A nanobody against a Psychrobacter phage XkdN-like protein

The starting design was a nanobody that sat against a largely helical surface of a phage XkdN-like protein from Psychrobacter, making contact through all three CDRs. All structures and binding effects described here came from computation, not experiment.

The target sequence, possibly a single domain of the protein: MKKIETKGVLDKAAILAFASNSALKVEKIELSEMGGEVYIKELTAGEREALEKQMQSQTDKNAVRATVFVHSVCNADGELMFNVEDIEAIKQLPSRPVIKVFNRSNEINGITPEQVDTAEKNS

The starting nanobody: DVQLQESGGGLVQAGGSLRLSCAASGSILSFDFLGWWRQAPGKEREFVARIIGRVWILLADSVKGRFTISIDSAENTLALQMNRLKPEDTAVYYCFAADDGEYWGQGTQVTVSS

Numbering is sequential along each chain and follows no antibody scheme. In the binder's CDR2, Trp56 lay against target Arg48, Leu51, Glu52 and Met55 and hydrogen-bonded to Asn106. Binder Ile52 met target Val64 and Phe102, and binder Val55 met Asn106 and Gly110. In CDR1, Phe33 rested on target Lys61 and Val64, while binder Asp32 formed a salt bridge with Arg65. CDR3 residues Asp99 and Asp100 made backbone hydrogen bonds to target Lys61, and framework Arg19 paired with target Glu120. Each step was compared with the reference, the best design up to that point.

The predicted effect of I52V was to strengthen binding. Binder Ile52 had touched target Val64 and Phe102, and the valine, one carbon smaller, kept Phe102. In CDR3, Glu102 gained a salt bridge to target Lys61 as Asp99 lost its hydrogen bond there. The smaller side chain may have let the loop settle more comfortably. This became the reference.

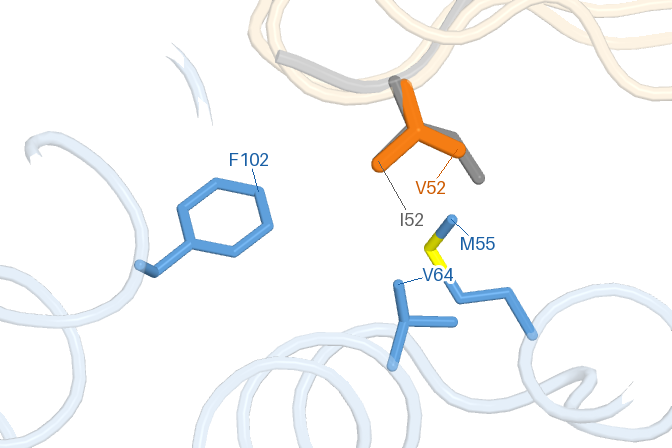
I52V, with the old side chain in gray, the new one in orange and target Met55, Val64 and Phe102 in blue. Dashes in these pictures mark polar contacts in a single prediction; some don't hold up in repeat predictions, and the text doesn't count them.

With R54N, the target was expected to be held more weakly. Binder Arg54 had only grazed target Pro113, yet the variant could not be placed reliably. So slight a contact did not explain the loss, and the arginine stayed.

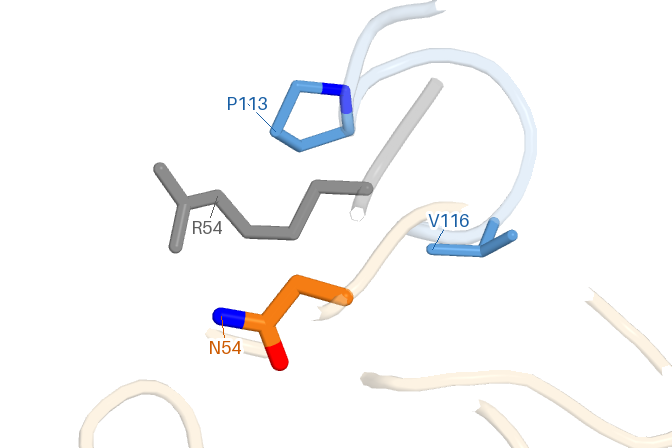
R54N, with target Pro113 and Val116.

I57D+L58P+G101P was computed to fall below the reference. Binder Ile57 had rested on target Pro113 and binder Leu58 on Met55, while Gly101 brushed target Lys61. No dependable pose emerged. A charge at a nonpolar contact could have been responsible, as could either proline constraining the backbone, and none was kept.

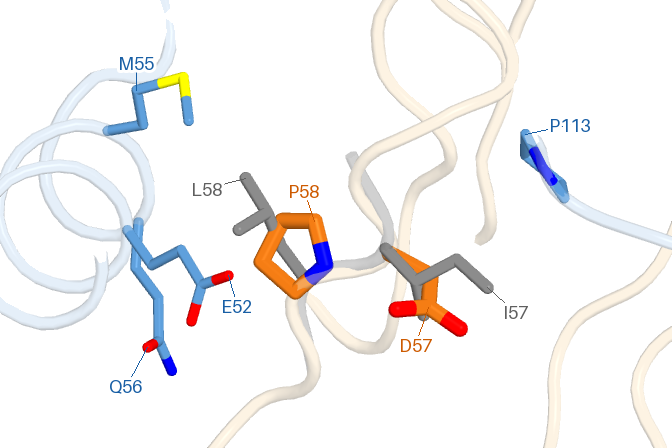
L58P and I57D laid onto the earlier design's pose, with target Glu52, Met55, Gln56 and Pro113.

V52S+G53Q weakened predicted binding greatly. Binder Val52 had lain against target Phe102, with Gly53 just reaching Phe102 and Asn106, and the variant found no settled position. Two polar side chains plausibly suited the aromatic ring poorly, though their effects could not be separated. The pair was dropped.

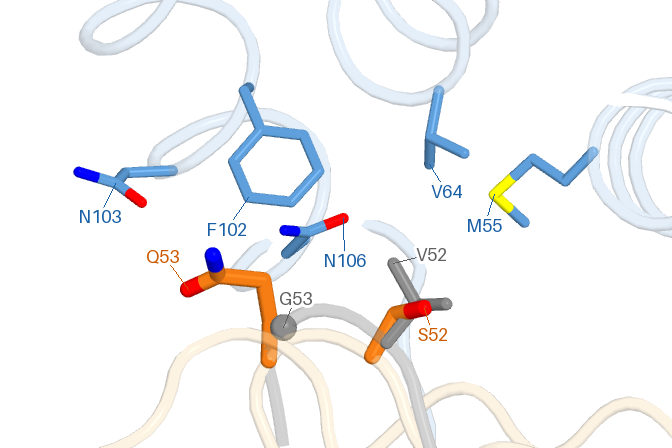
G53Q and V52S laid onto the earlier design's pose, with target Met55, Val64, Phe102 and Asn106.

With V52L, the modelled hold on the target was much weaker. The valine's contact with target Phe102 gave way to an uncertain pose, and the reference stood. Leucine is as hydrophobic as the original isoleucine, so shape seemed the likely problem: valine and isoleucine both branch at the beta carbon, whereas leucine carries its bulk farther out.

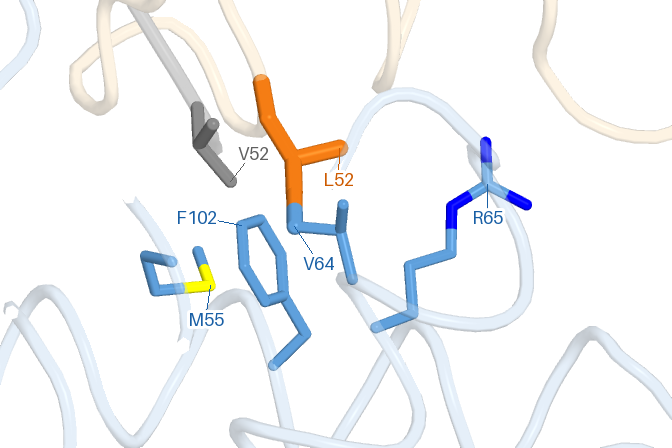
V52L, with target Met55, Val64, Arg65 and Phe102.

G53F+V55A came out above the reference in predicted binding. Where glycine had offered almost nothing, binder Phe53 spread across target Lys61, Val64, Arg65 and Phe102. Binder Ala55 gave up the valine's contacts with target Asn106 and Gly110, kept Ile111, and added Thr112 and a backbone hydrogen bond to Gln115.

The pose shifted, and binder Phe33 and Val52 both left target Phe102. Binder Asp32 now paired with target Lys61, Phe33 reached Asp60, and binder Arg50 hydrogen-bonded to the backbone of target Gln56. Filling the space beside the target's nonpolar patch probably helped, but neither substitution was tested alone. Both were carried forward.

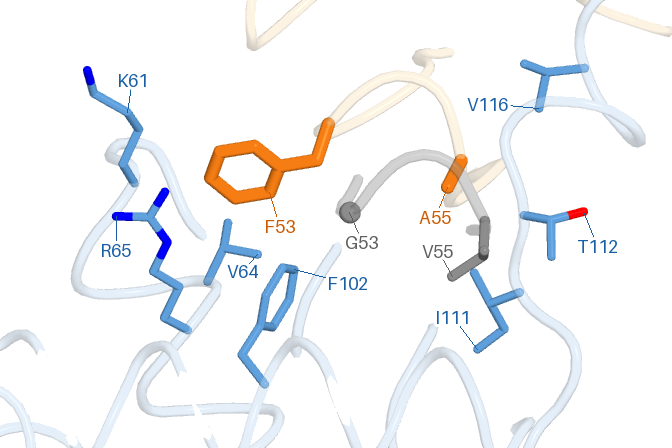
V55A and G53F, with target Lys61, Val64, Arg65, Phe102, Ile111 and Thr112.

A55Y left computed binding about where it was. The tyrosine kept the alanine's contact with target Ile111 and hydrogen-bonded to Arg48, but lost Thr112 and Gln115. The pose moved again, with binder Asp32 switching from target Lys61 to Arg65 and binder Arg50 releasing the Gln56 backbone. Gains and losses apparently balanced, and alanine remained.

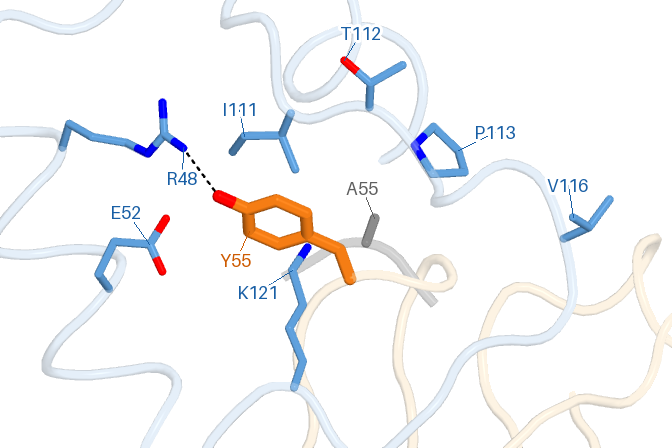
A55Y, with target Arg48, Ile111 and Thr112.

With D32S, the target was predicted to be held more tightly. The serine still touched target Lys61 but could not make the aspartate's salt bridge, and binder Asp99 formed one instead. The lysine evidently had other acidic partners available, although that exchange alone did not account for the gain. Ser32 entered the reference.

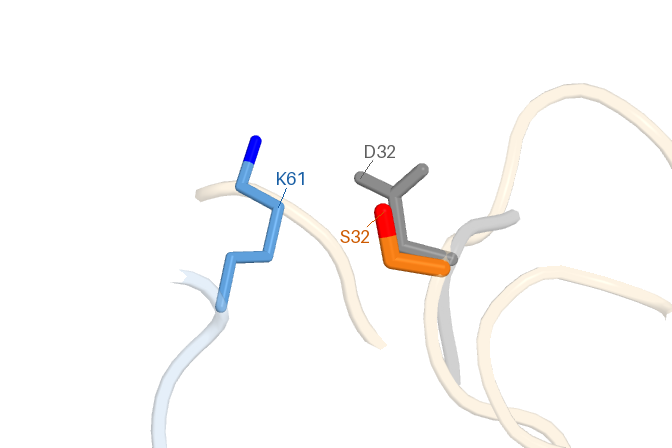
D32S, with target Lys61.

F33Y fell far below the reference in the calculation. Binder Phe33 had fitted against target Asp60, Lys61 and Val64, and one added hydroxyl left the complex without a trustworthy pose. The site may have lacked room for the hydroxyl or a partner for it. Phenylalanine was retained.

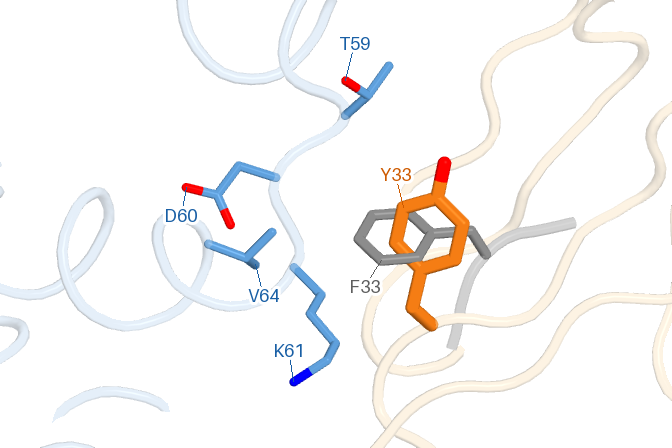
F33Y, with target Thr59, Asp60, Lys61 and Val64.

The modelled effect of S32K+F33V was a severe weakening. Both binder positions had touched target Lys61, and the variant could not be positioned with confidence. Lysine would have put like charges together, and valine would have covered less than the ring did. Either could have done the damage, and both were discarded.

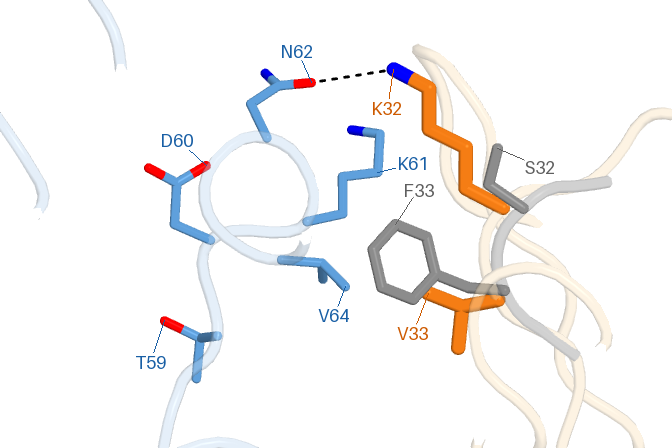
F33V and S32K, with target Asp60, Lys61 and Val64.

With R50K+A55I+L58F, the expected hold on the target was about the same. Binder Arg50 had hydrogen-bonded to the backbone of target Met55, Gln56 and Gln58, and lysine kept only Gln56. Binder Ile55 stayed on target Ile111 and traded Thr112 for Pro113, while binder Phe58 met target Glu52, Met55 and Gln56 just as leucine had. Binder Trp56 gained target Val64 and Phe102 but lost Glu52 and its bond to Asn106. These positions seemed accommodating, though opposing effects could have cancelled. The reference was unchanged.

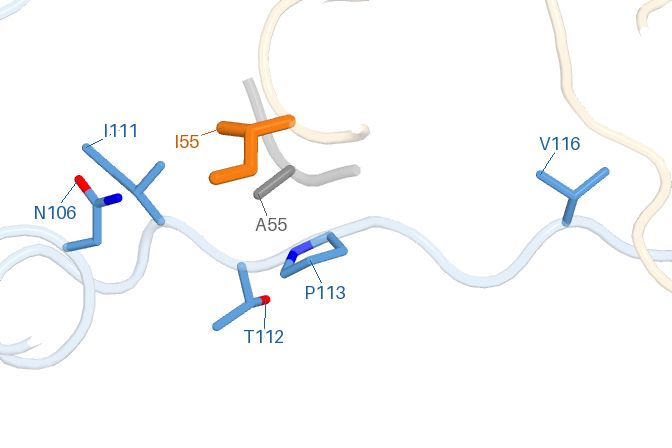
A55I, with target Ile111, Thr112 and Pro113.

S32D+F53L+R54N ranked above the reference in predicted binding. Binder Asp32 recovered its salt bridge to target Lys61, displacing those from Asp99 and Asp100. Binder Leu53 let go of target Lys61 and Arg65 but kept the hydrophobic pair Val64 and Phe102, and binder Trp56 also came against Phe102. Binder Asn54, like the arginine, only skimmed target Pro113 and Val116.

All three were carried forward, even though R54N alone had been unfavorable and S32D undid an earlier gain. A better fit of leucine was one possible reason, but the surroundings had changed since those steps, and no substitution could be credited individually.

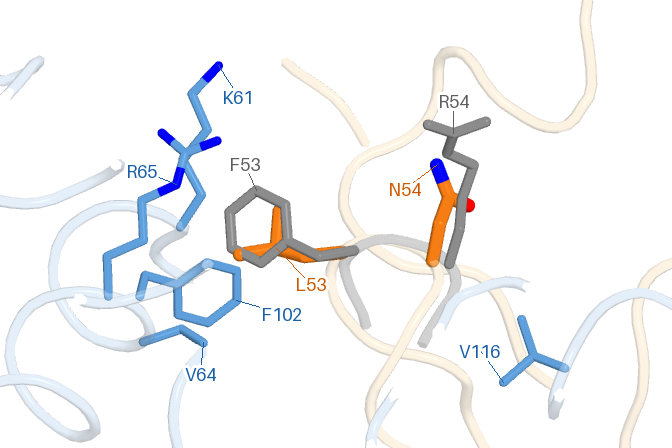
F53L and R54N, with target Lys61, Val64, Arg65, Phe102 and Val116.

L53K sharply weakened computed binding. The lysine kept target Phe102 but left Val64 for Asn103 and Asn106. The pose shifted, separating binder Asp32 from target Lys61 and binder Phe33 from Thr59, and new CDR3 contacts did not compensate. A charge probably sat badly on a patch that had accepted phenylalanine and leucine. Leucine stayed.

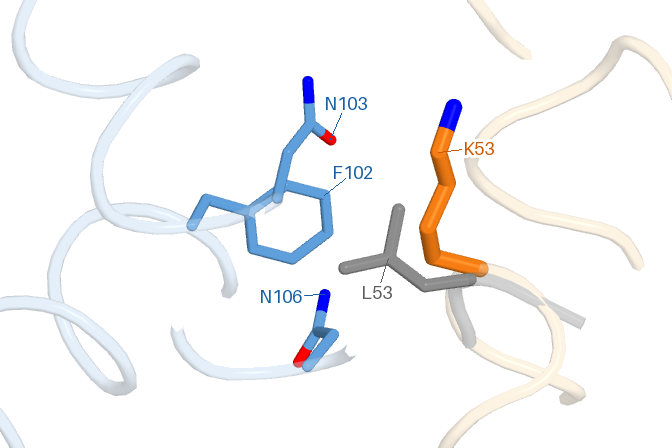
L53K, with the old binder laid onto the new pose, and target Phe102, Asn103 and Asn106.

With F33M, the target was expected to be held far more loosely. Methionine kept the ring's contacts with target Thr59 and Asp60 but lost Lys61 and Val64, and binder Arg50 and Val52 both came away from target Met55. It was not adopted. Together with the tyrosine result, this suggested a site suited to a flat, rigid, wholly nonpolar ring.

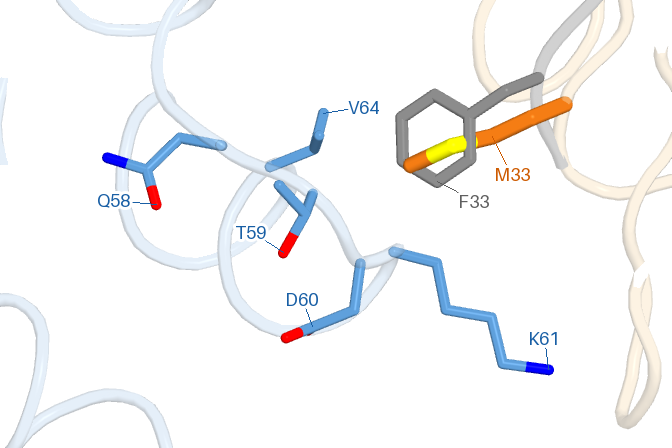
F33M, with target Thr59, Asp60, Lys61 and Val64.

A98E was computed to be roughly level with the reference. Binder Ala98 had made no consistent contact, and glutamate only brushed target Thr59. The position appeared too peripheral to matter much, and alanine was kept.

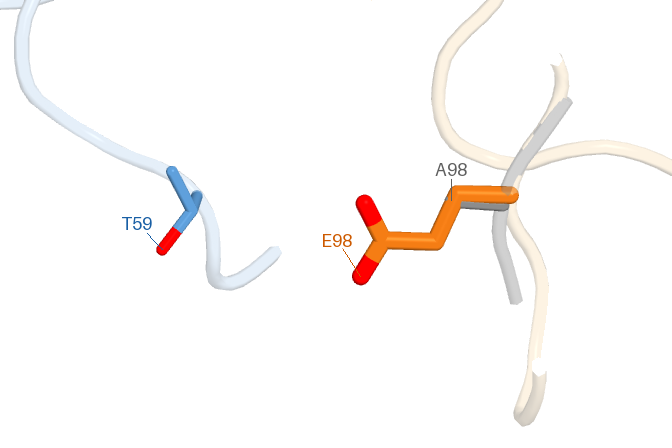
A98E, with target Thr59.

R50L left predicted binding essentially as it was. Leucine lost the arginine's hydrogen bonds to the backbone of target Met55, Gln56 and Gln58 and made no lasting contact of its own. Elsewhere, binder Trp56 leaned on target Asn106 and binder Asp61 paired with target Lys53. The hydrogen bonds may have been worth little more than the bonds to water they replaced. Arginine remained.

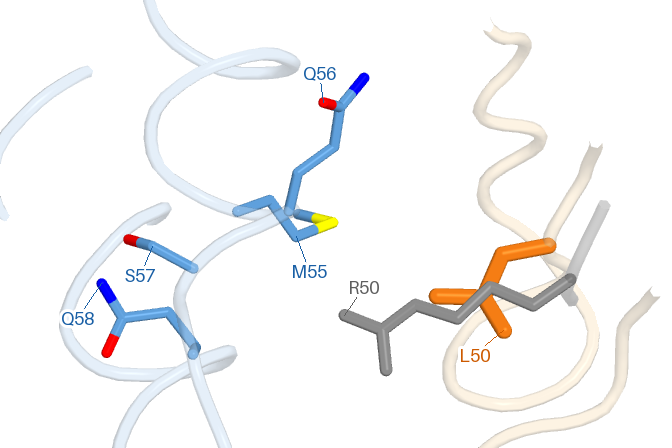
R50L, with target Met55, Gln56 and Gln58.

With V52E+N54S+L58D, the modelled hold on the target was far weaker. Binder Val52 had rested on target Met55 and Val64, binder Leu58 on target Glu52 and Met55, and Asn54 had hardly made contact. The variant had no convincing pose and was set aside. Two carboxylates on nonpolar surface, one of them beside a target glutamate, were the likely cause, though none of the substitutions was isolated.

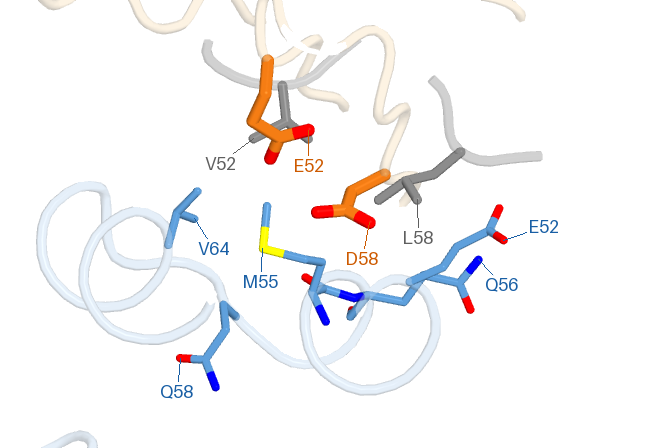
V52E and L58D, with target Glu52, Met55 and Val64.

R50S+W56M landed far below the reference in predicted binding and was not kept. Binder Ser50 lost the backbone hydrogen bonds. Binder Trp56 had covered target Leu51, Glu52, Met55, Val68, Phe102 and Ile111 and bonded to Asn106, whereas methionine reached only Met55 and Ile111. Binder Val52 also lost target Met55, and Leu53 lost Val64. Because R50L had shed the same hydrogen bonds without evident cost, the missing indole was the likelier cause, although serine was never tried alone.

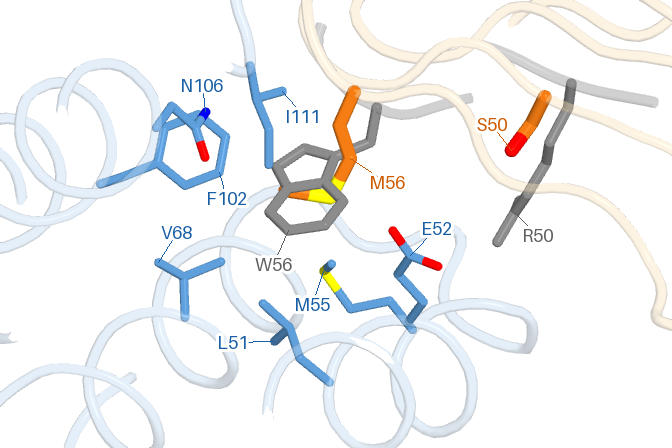
W56M and R50S, with target Leu51, Met55, Val68, Phe102, Asn106 and Ile111.

The best design overall was the one produced by S32D+F53L+R54N, which differed from the start by I52V+G53L+R54N+V55A. It was predicted to bind far better than the starting nanobody, with moderate confidence in the interface. Beyond the contacts already described, binder Ile51 and Ile57 lay against target Val116, and framework Ile71 and Ser73 hydrogen-bonded to the stretch from target Val116 to Thr118.

Its sequence: DVQLQESGGGLVQAGGSLRLSCAASGSILSFDFLGWWRQAPGKEREFVARIVLNAWILLADSVKGRFTISIDSAENTLALQMNRLKPEDTAVYYCFAADDGEYWGQGTQVTVSS

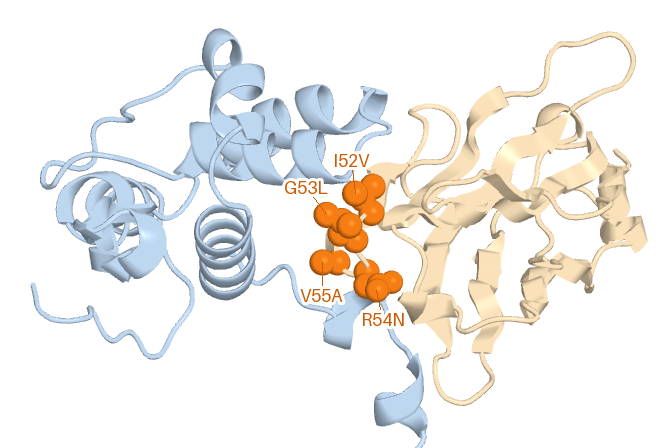
The whole final complex, with the target in pale blue, the binder in pale orange and the side chains that differ from the start as orange spheres.

The predictions favored a binder that covered the target's hydrophobic surface at Leu51, Met55, Val64, Val68, Phe102 and Ile111 with closely fitting side chains. On the binder, that meant a broad indole at 56 able to bond to target Asn106, a small beta-branched valine at 52, a nonpolar residue such as leucine at 53, and phenylalanine at 33 against the target segment from Thr59 to Val64. Binder position 58 accepted leucine or phenylalanine, positions 50, 55 and 98 allowed more variety, and the preferences at 32 and 54 appeared to depend on context. Target Lys61 repeatedly found an acidic partner in CDR1 or CDR3. The predictions argued against charge at 53, and probably at 52 and 58, against giving up the tryptophan, and even against such conservative-looking substitutions as leucine at 52 or tyrosine at 33.